The target is an anti-sigma factor antagonist from Micromonosporaceae. Its site spans several helices and neighbouring loops, mixing hydrophobic, polar and charged side chains.

Target sequence: MRIVRLDDGPVTRLQLAGELDLDTGDEFEEQVARVLGDRPGELIVDLGAVTFCDSSGIDVLLAAWETAAKARVGFRVTRATGIVLRSLTVTGVHDLLSGSDREPADGRA

The starting design, a three-helix minibinder of 76 residues: GVSRADQEAIYRYIAEAFEEDVARNAGDPERAAEYRRQRERWLDNFRHHPRPGRLVERLARQLRERARREARRRGA

Predicted structure:
């Protein structure tokens, strides 16, 4: 996996490329920890070049979301497509991770 | 906690969704193969994760909440 960090004012973007899974999750978590140590306003995880994401990959995304929340840093994933987007939607975490995690309009369901 | 049987049920539920995607993409062999590989990787991931991760725990919670809502409807 390749990770590129870009800082634009209060926003830090991590651009991921390749597969996000058990073998690569530690590298991602390490980079998230470095970003959150700098206390940005928001961390964006760009999945546009990610080609595969399994349950281990989703676990590290959820961990980043939780850690950012505890640090009071905004968090969202962006640009998921194809099978990766399908994996996030089938498992029910895409709205949560993409920043659409405010209470749904019909949250009484 | 989430039992091993509950973990298996969750992974099979997700794998079934990918199997439906394979069928929906029968006319696009490359795309069908991608979903087939995804299904296989998800089931293989279950075999190598003896403890539930965050996703599995989240899904188990959601399924329990759905079951409680359905029980209320039948019990009312």
């Amino acid at each position: 996996m390749r990770i590129v960090r870009l800082d634009d004012g209060p926003v830090t973007r991590l651009q991921l490329a390749g597969e996000l899974d058990l073998d690569t999750g530690d590298e991602f978590e390490e980079q998230v920890a470095r970003v959150l140590g700098d206390r940005p306003g928001e961390l964006i995880v760009d999945l546009g070049a990610v080609t595969f994401c399994d349950s281990s990959g989703i676990d590290v995304l959820l961990a980043a979301w939780e850690t950012a929340a505890k640090a009071r840093v905004g968090f969202r994933v962006t640009r998921a497509t194809g099978i990766v987007l399908r994996s996030l939607t089938v498992t029910g975490v895409h709205d949560l991770l993409s920043g659409s995690d405010r209470e749904p309009a019909d949250g009484r369901a | 906690g989430v039992s091993r049987a509950d973990q298996e049920a969750i992974y099979r539920y997700i794998a079934e969704a990918f199997e439906e995607d394979v069928a929906r993409n029968a006319g696009d062999p490359e795309r069908a193969a991608e979903y087939r590989r995804q299904r296989e990787r998800w089931l293989d991931n279950f075999r190598h994760h003896p403890r539930p991760g965050r996703l599995v725990e989240r899904l188990a919670r959601q399924l329990r909440e759905r079951a409680r809502r359905e029980a209320r409807r039948r019990g009312a």

All structures and outcomes here are computed rather than measured, with each change in binding reflecting how a structure prediction model rates that variant's interface. Each trial modifies the baseline, meaning the best design so far.

## Trial 1

Q: What happens when the binder takes Y11V, Y35H and L55A together?

A: A large predicted loss. In the baseline, Tyr11 hydrogen-bonds to target Ser55, Tyr35 rests against target Ile83 and Arg86, and Leu55 nestles among target Ser55, Ile58 and Thr91. The smaller replacements may leave gaps, but the variant cannot be placed reliably.

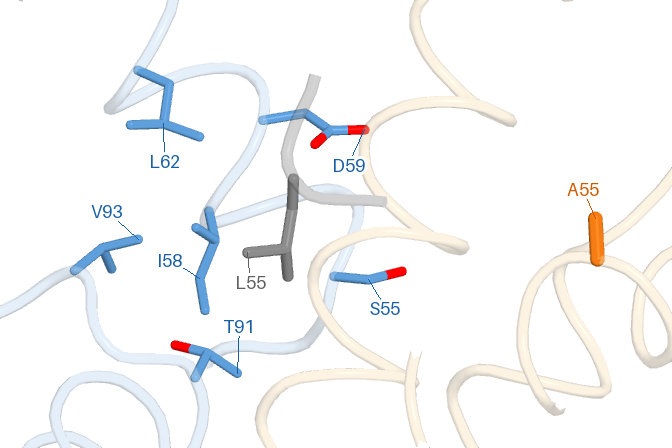
L55A overlaid on the earlier pose near target Ser55, Ile58 and Thr91, with the old side chain gray, the new one orange and target residues blue. These views use one predicted model apiece and draw its polar contacts as dashes; a bond that most other predictions lack is treated as absent in the text.

## Trial 2

Q: How do W42K and N45L fare in the binder's second helix?

A: The variant is predicted to bind far more weakly. Binder Trp42 covers target Asp54, Ser55, Ile58 and Thr91, while Asn45 hydrogen-bonds to target Ser55 and Ser56. With both the broad ring and the amide gone, no dependable pose emerges.

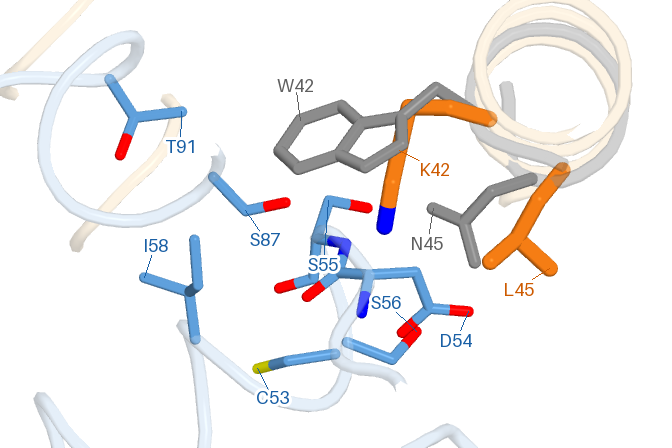
W42K and N45L overlaid on the earlier pose near target Asp54, Ser55, Ser56 and Ile58.

## Trial 3

Q: What does H49Q do alone, in a binder loop?

A: It brings a predicted gain. Histidine hydrogen-bonds to target Ser56, whereas glutamine bonds to target Ser55 and Asp59, and binder Pro50 now meets target Leu22. A flexible amide may fit this polar patch more easily than a ring. H49Q enters the baseline.

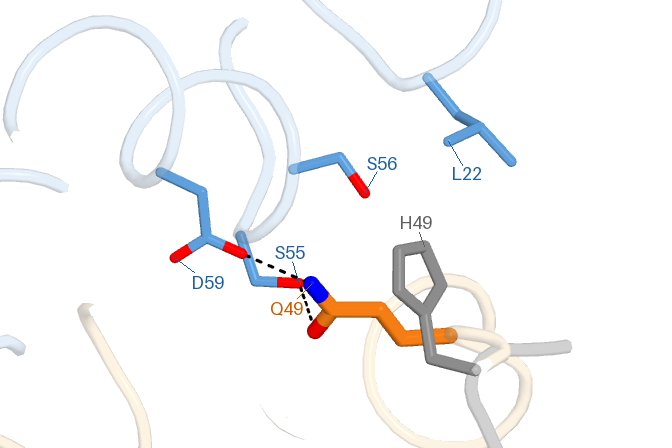
H49Q with target Leu22, Ser55, Ser56 and Asp59.

## Trial 4

Q: What follows from L55N and R58Y in the binder's third helix?

A: The predicted loss is large. Asn55 hydrogen-bonds to the backbone of target Ser55 but gives up leucine's packing against target Ile58 and Thr91. Tyr58 reaches target Leu62 and Trp65, where arginine only grazed the target. Lost hydrophobic packing is a plausible cause, though neither replacement is isolated.

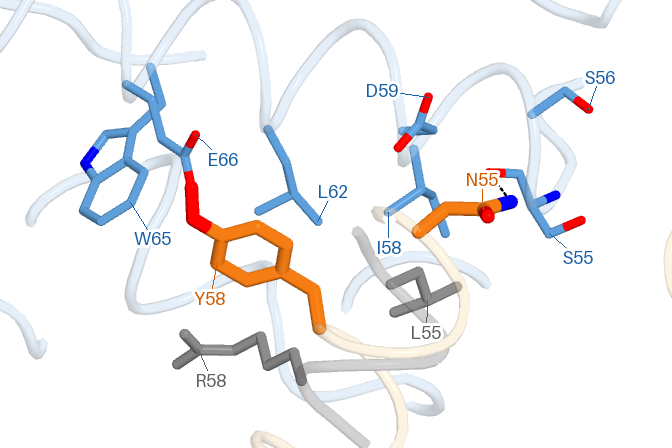
L55N and R58Y with target Ser55, Ile58, Asp59, Leu62 and Trp65.

## Trial 5

Q: How does the binder respond to F18H with R41L?

A: It is predicted to bind much more weakly. Phe18 lies against target Ile83, Ser87 and Val90, while His18 only brushes that serine. Leu41 keeps arginine's contact with target Phe52 but cannot form its salt bridges to target Glu19 and Asp21. Either change could be costly.

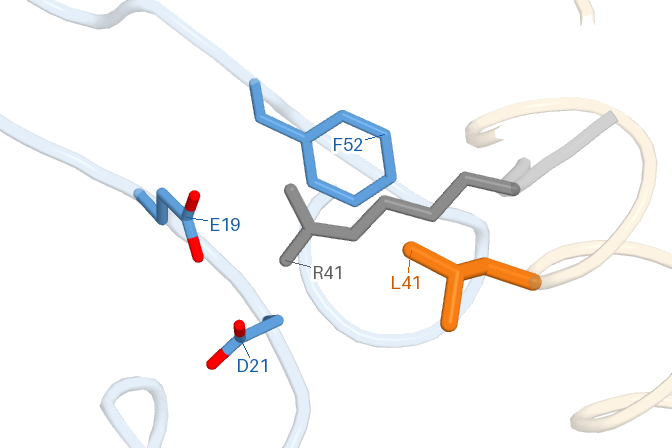
R41L with target Glu19, Asp21 and Phe52.

## Trial 6

Q: What about W42T paired with L59N?

A: Predicted binding is about the same, and the baseline stays. Thr42 loses tryptophan's extensive contacts, while Asn59 turns a glancing touch on target Thr91 into a hydrogen bond to its backbone. The pose shifts, bringing binder Arg37 to target Glu19 and Phe52, which may help compensate.

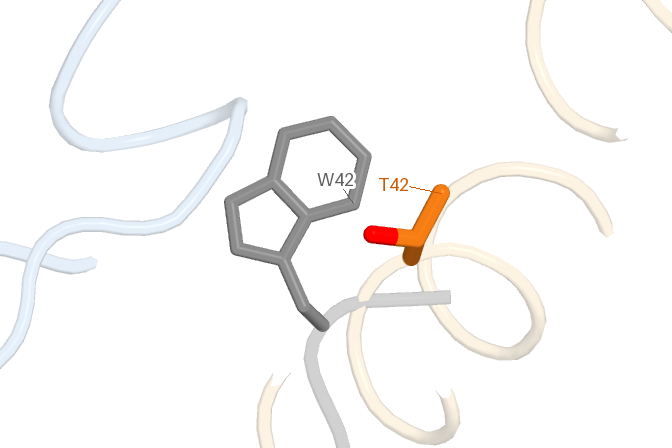
W42T with the old binder overlaid on the new pose and no target residue close enough to draw.

## Trial 7

Q: Does Q49S change anything?

A: Predicted binding holds roughly level, so Gln49 stays. Serine gives up the hydrogen bonds to target Ser55 and Asp59 and scarcely reaches target Ser56. Those bonds therefore seem insufficient to explain trial 3, where removing histidine may matter as well.

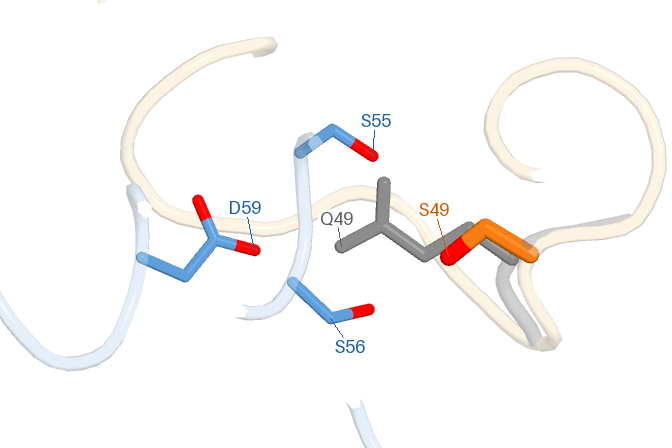
Q49S with target Ser55, Ser56 and Asp59.

## Trial 8

Q: Where do N45F and F46L take the design?

A: To a predicted loss. Binder Asn45 hydrogen-bonds to target Asp54. Phe45 instead leans on target Ser55, a contact that binder position 46 loses as leucine. Binder Trp42 also sheds several contacts, suggesting that the pair unsettles nearby packing.

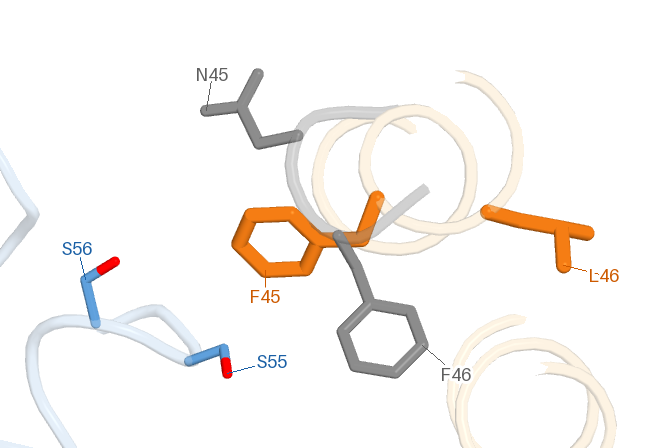
N45F and F46L near target Ser55 and Ser56, with the old binder overlaid on the new pose.

## Trial 9

Q: What if F46L comes with R24A and Y35D?

A: This variant is predicted to bind more tightly. Ala24 removes a positive charge near target Arg86, plausibly easing repulsion. Asp35 gives up tyrosine's contact with that arginine, and Leu46 only skims target Ser55. Elsewhere, binder Tyr13 gains packing against target Val90. No replacement earns sole credit, and all three join the baseline.

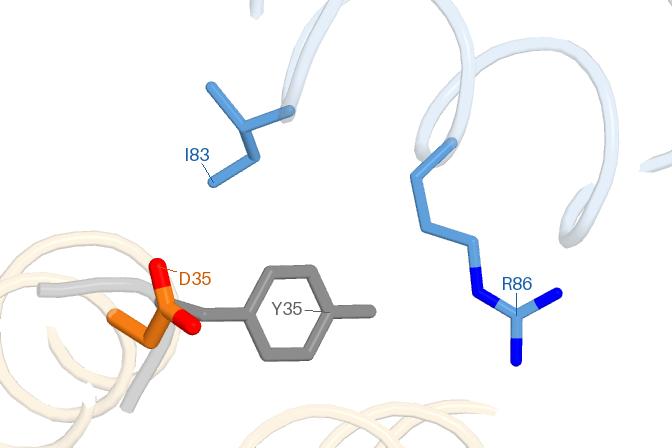
Y35D with target Ile83 and Arg86.

## Trial 10

Q: How do Q38N and V56Q compare with that baseline?

A: They give a predicted gain, and both are carried forward. The shorter Asn38 keeps glutamine's contact with target Ile83 and adds target Phe52. Gln56 just grazes target Ser55, where valine had no stable contact. Binder Glu20 also gains a salt bridge to target Arg86, so the benefit may be partly indirect.

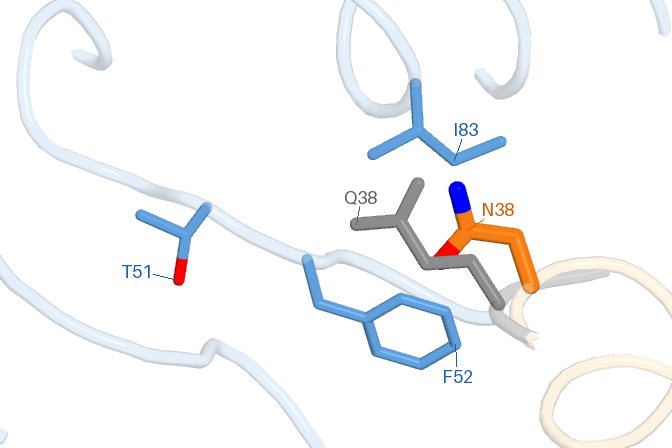
Q38N with target Thr51, Phe52 and Ile83.

## Trial 11

Q: What is the effect of L55R alone?

A: A large predicted loss. Arginine forms salt bridges with target Asp26, Glu29 and Asp59, but leaves leucine's place among target Ser55, Ile58 and Thr91. Charge pairs compete with water, and here they apparently cannot repay the lost packing.

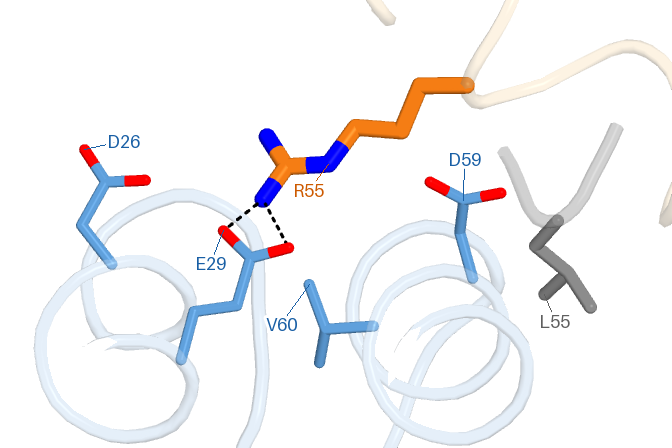
L55R near target Asp26, Glu29 and Asp59, with the old binder overlaid on the new pose.

## Trial 12

Q: What comes of combining E20R, N38Q and W42F?

A: The design is predicted to bind more weakly. Arg20 loses glutamate's salt bridge to target Arg86, and Gln38 loses touch with target Phe52. Phe42 preserves much of tryptophan's packing but lacks its hydrogen bonds to target Ser87 and the Cys53 backbone. Any of these may contribute.

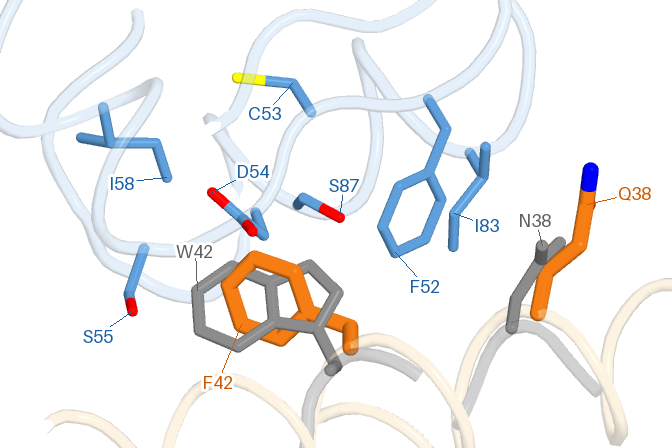
W42F and N38Q with target Phe52, Cys53, Ile83 and Ser87.

## Trial 13

Q: And F18Y, Q49I and R54A together?

A: The result is a predicted loss. Tyr18 trades packing on target Arg86 for a hydrogen bond to target Ser87. Ile49 cannot make glutamine's hydrogen bonds. Ala54 retains the backbone bond to target Asp59 but loses arginine's salt bridge to target Glu66. Their separate costs are unknown.

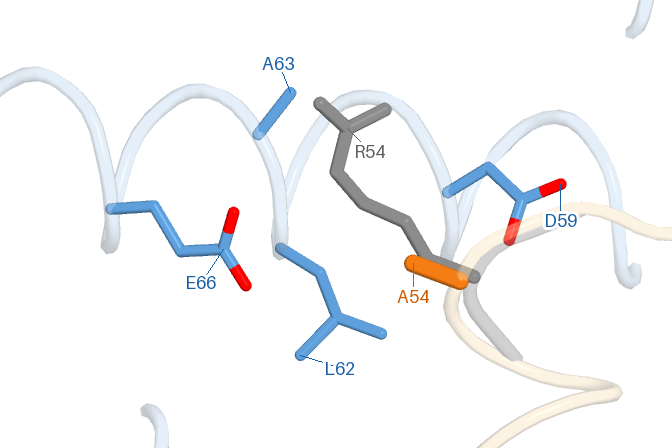
R54A with target Asp59, Leu62, Ala63 and Glu66.

## Trial 14

Q: How does L55H fare on its own?

A: It is predicted to bind far more weakly. Histidine keeps leucine's contacts and adds a hydrogen bond to target Ser55, so its own contacts do not explain the result. A flat, polar ring may fit poorly here, consistent with binder Trp42 losing target Ile58 and binder Leu59 losing target Thr91.

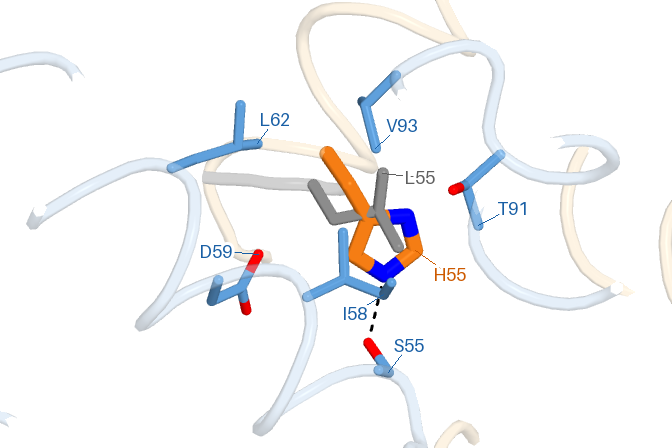
L55H with target Ser55, Ile58, Asp59 and Thr91.

## Trial 15

Q: What do N38L and G53Y do?

A: They produce a large predicted loss. Leu38 still touches target Phe52 and Ile83, and Tyr53 gains a backbone hydrogen bond to target Asp59, but binder Phe18 loses target Ile83 and Arg86. The cause is unclear, although replacing a flexible glycine could strain the loop.

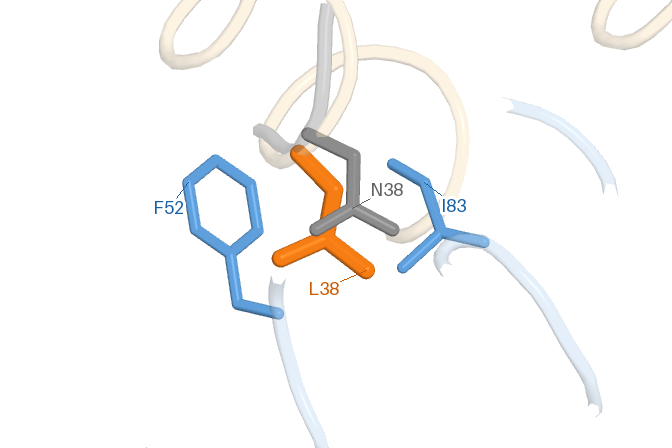
N38L with target Phe52 and Ile83.

## Trial 16

Q: What if G53Y accompanies R41H and L59Q?

A: The variant is predicted to bind much more weakly. In the baseline, Arg41 pairs with target Glu19 and lies against target Phe52, Leu59 touches target Thr91, and Gly53 sits near target Asp59. The variant has no trustworthy pose, so its contacts cannot be compared.

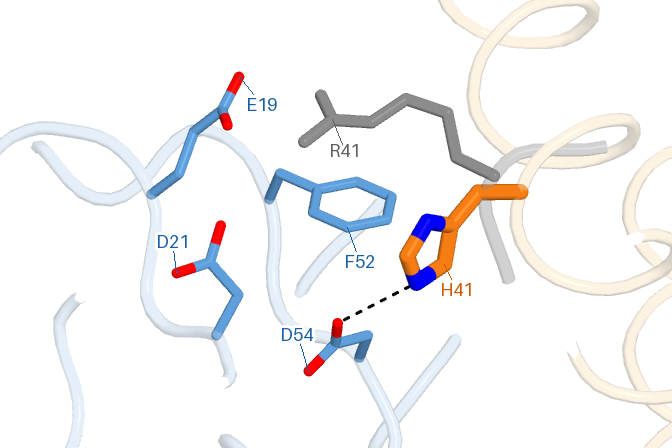
R41H with target Glu19, Asp21, Phe52 and Asp54.

## Trial 17

Q: How does the design respond to F18Q, W42H and R58F?

A: With a large predicted loss. Gln18 loses phenylalanine's packing on target Ile83 and Arg86. His42 reaches only target Asp54 and the Ser55 backbone, a fraction of tryptophan's footprint. Position 58 moves from target Leu62 to target Gly92 and Val93. Reduced aromatic coverage may be responsible.

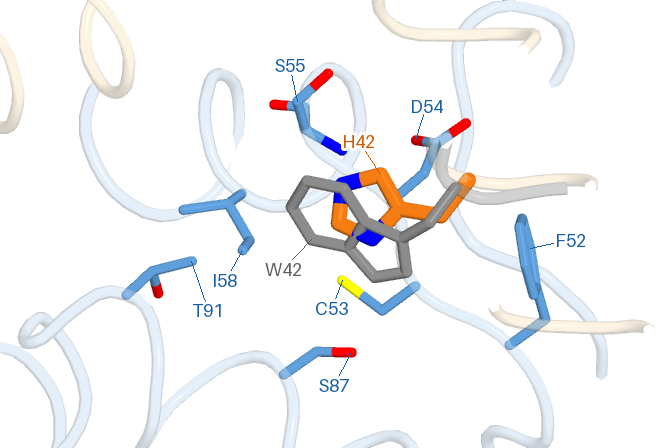
W42H with target Phe52, Asp54, Ser55 and Ser87.

## The resulting design

The best design comes from trial 10 and carries H49Q, R24A, Y35D, F46L, Q38N and V56Q. It is predicted to bind far more tightly than the start.

Its sequence: GVSRADQEAIYRYIAEAFEEDVAANAGDPERAAEDRRNRERWLDNLRHQPRPGRLQERLARQLRERARREARRRGA

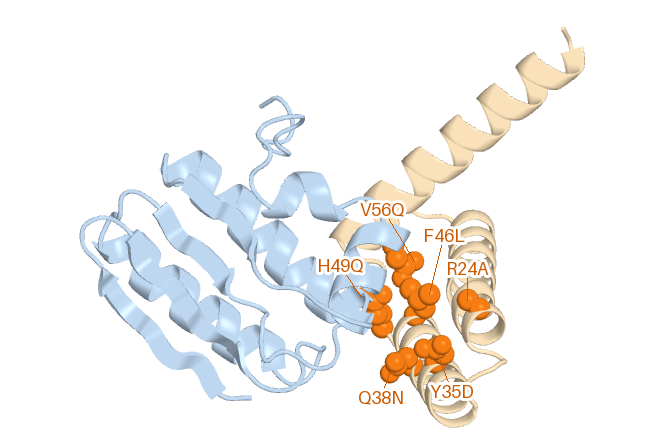
The final complex, with the target pale blue, the binder pale orange and side chains that differ from the start as orange spheres.

The predictions most clearly favor leucine at binder position 55, against target Ile58 and Thr91. Arginine or histidine there gives a large predicted loss despite new polar contacts. They also favor broad aromatic packing from binder Trp42 and Phe18, although that evidence comes from combined replacements, and one shifted pose manages without the tryptophan.

Around this core, the favored design puts neutral polar side chains at binder positions 45 and 49, facing the target's stretch from Asp54 to Asp59, with glutamine or serine serving at 49. A compact binder Asn38 sits against target Phe52 and Ile83. Charges are complementary: binder Glu20 and Asp21 face target Arg86, while binder Arg41 and Arg54 meet target Glu19 and Glu66, respectively.

The predictions argue against trading hydrophobic fit for extra polar contacts at binder position 55 and, more tentatively, against placing positive charge near target Arg86 or replacing binder Gly53 with tyrosine.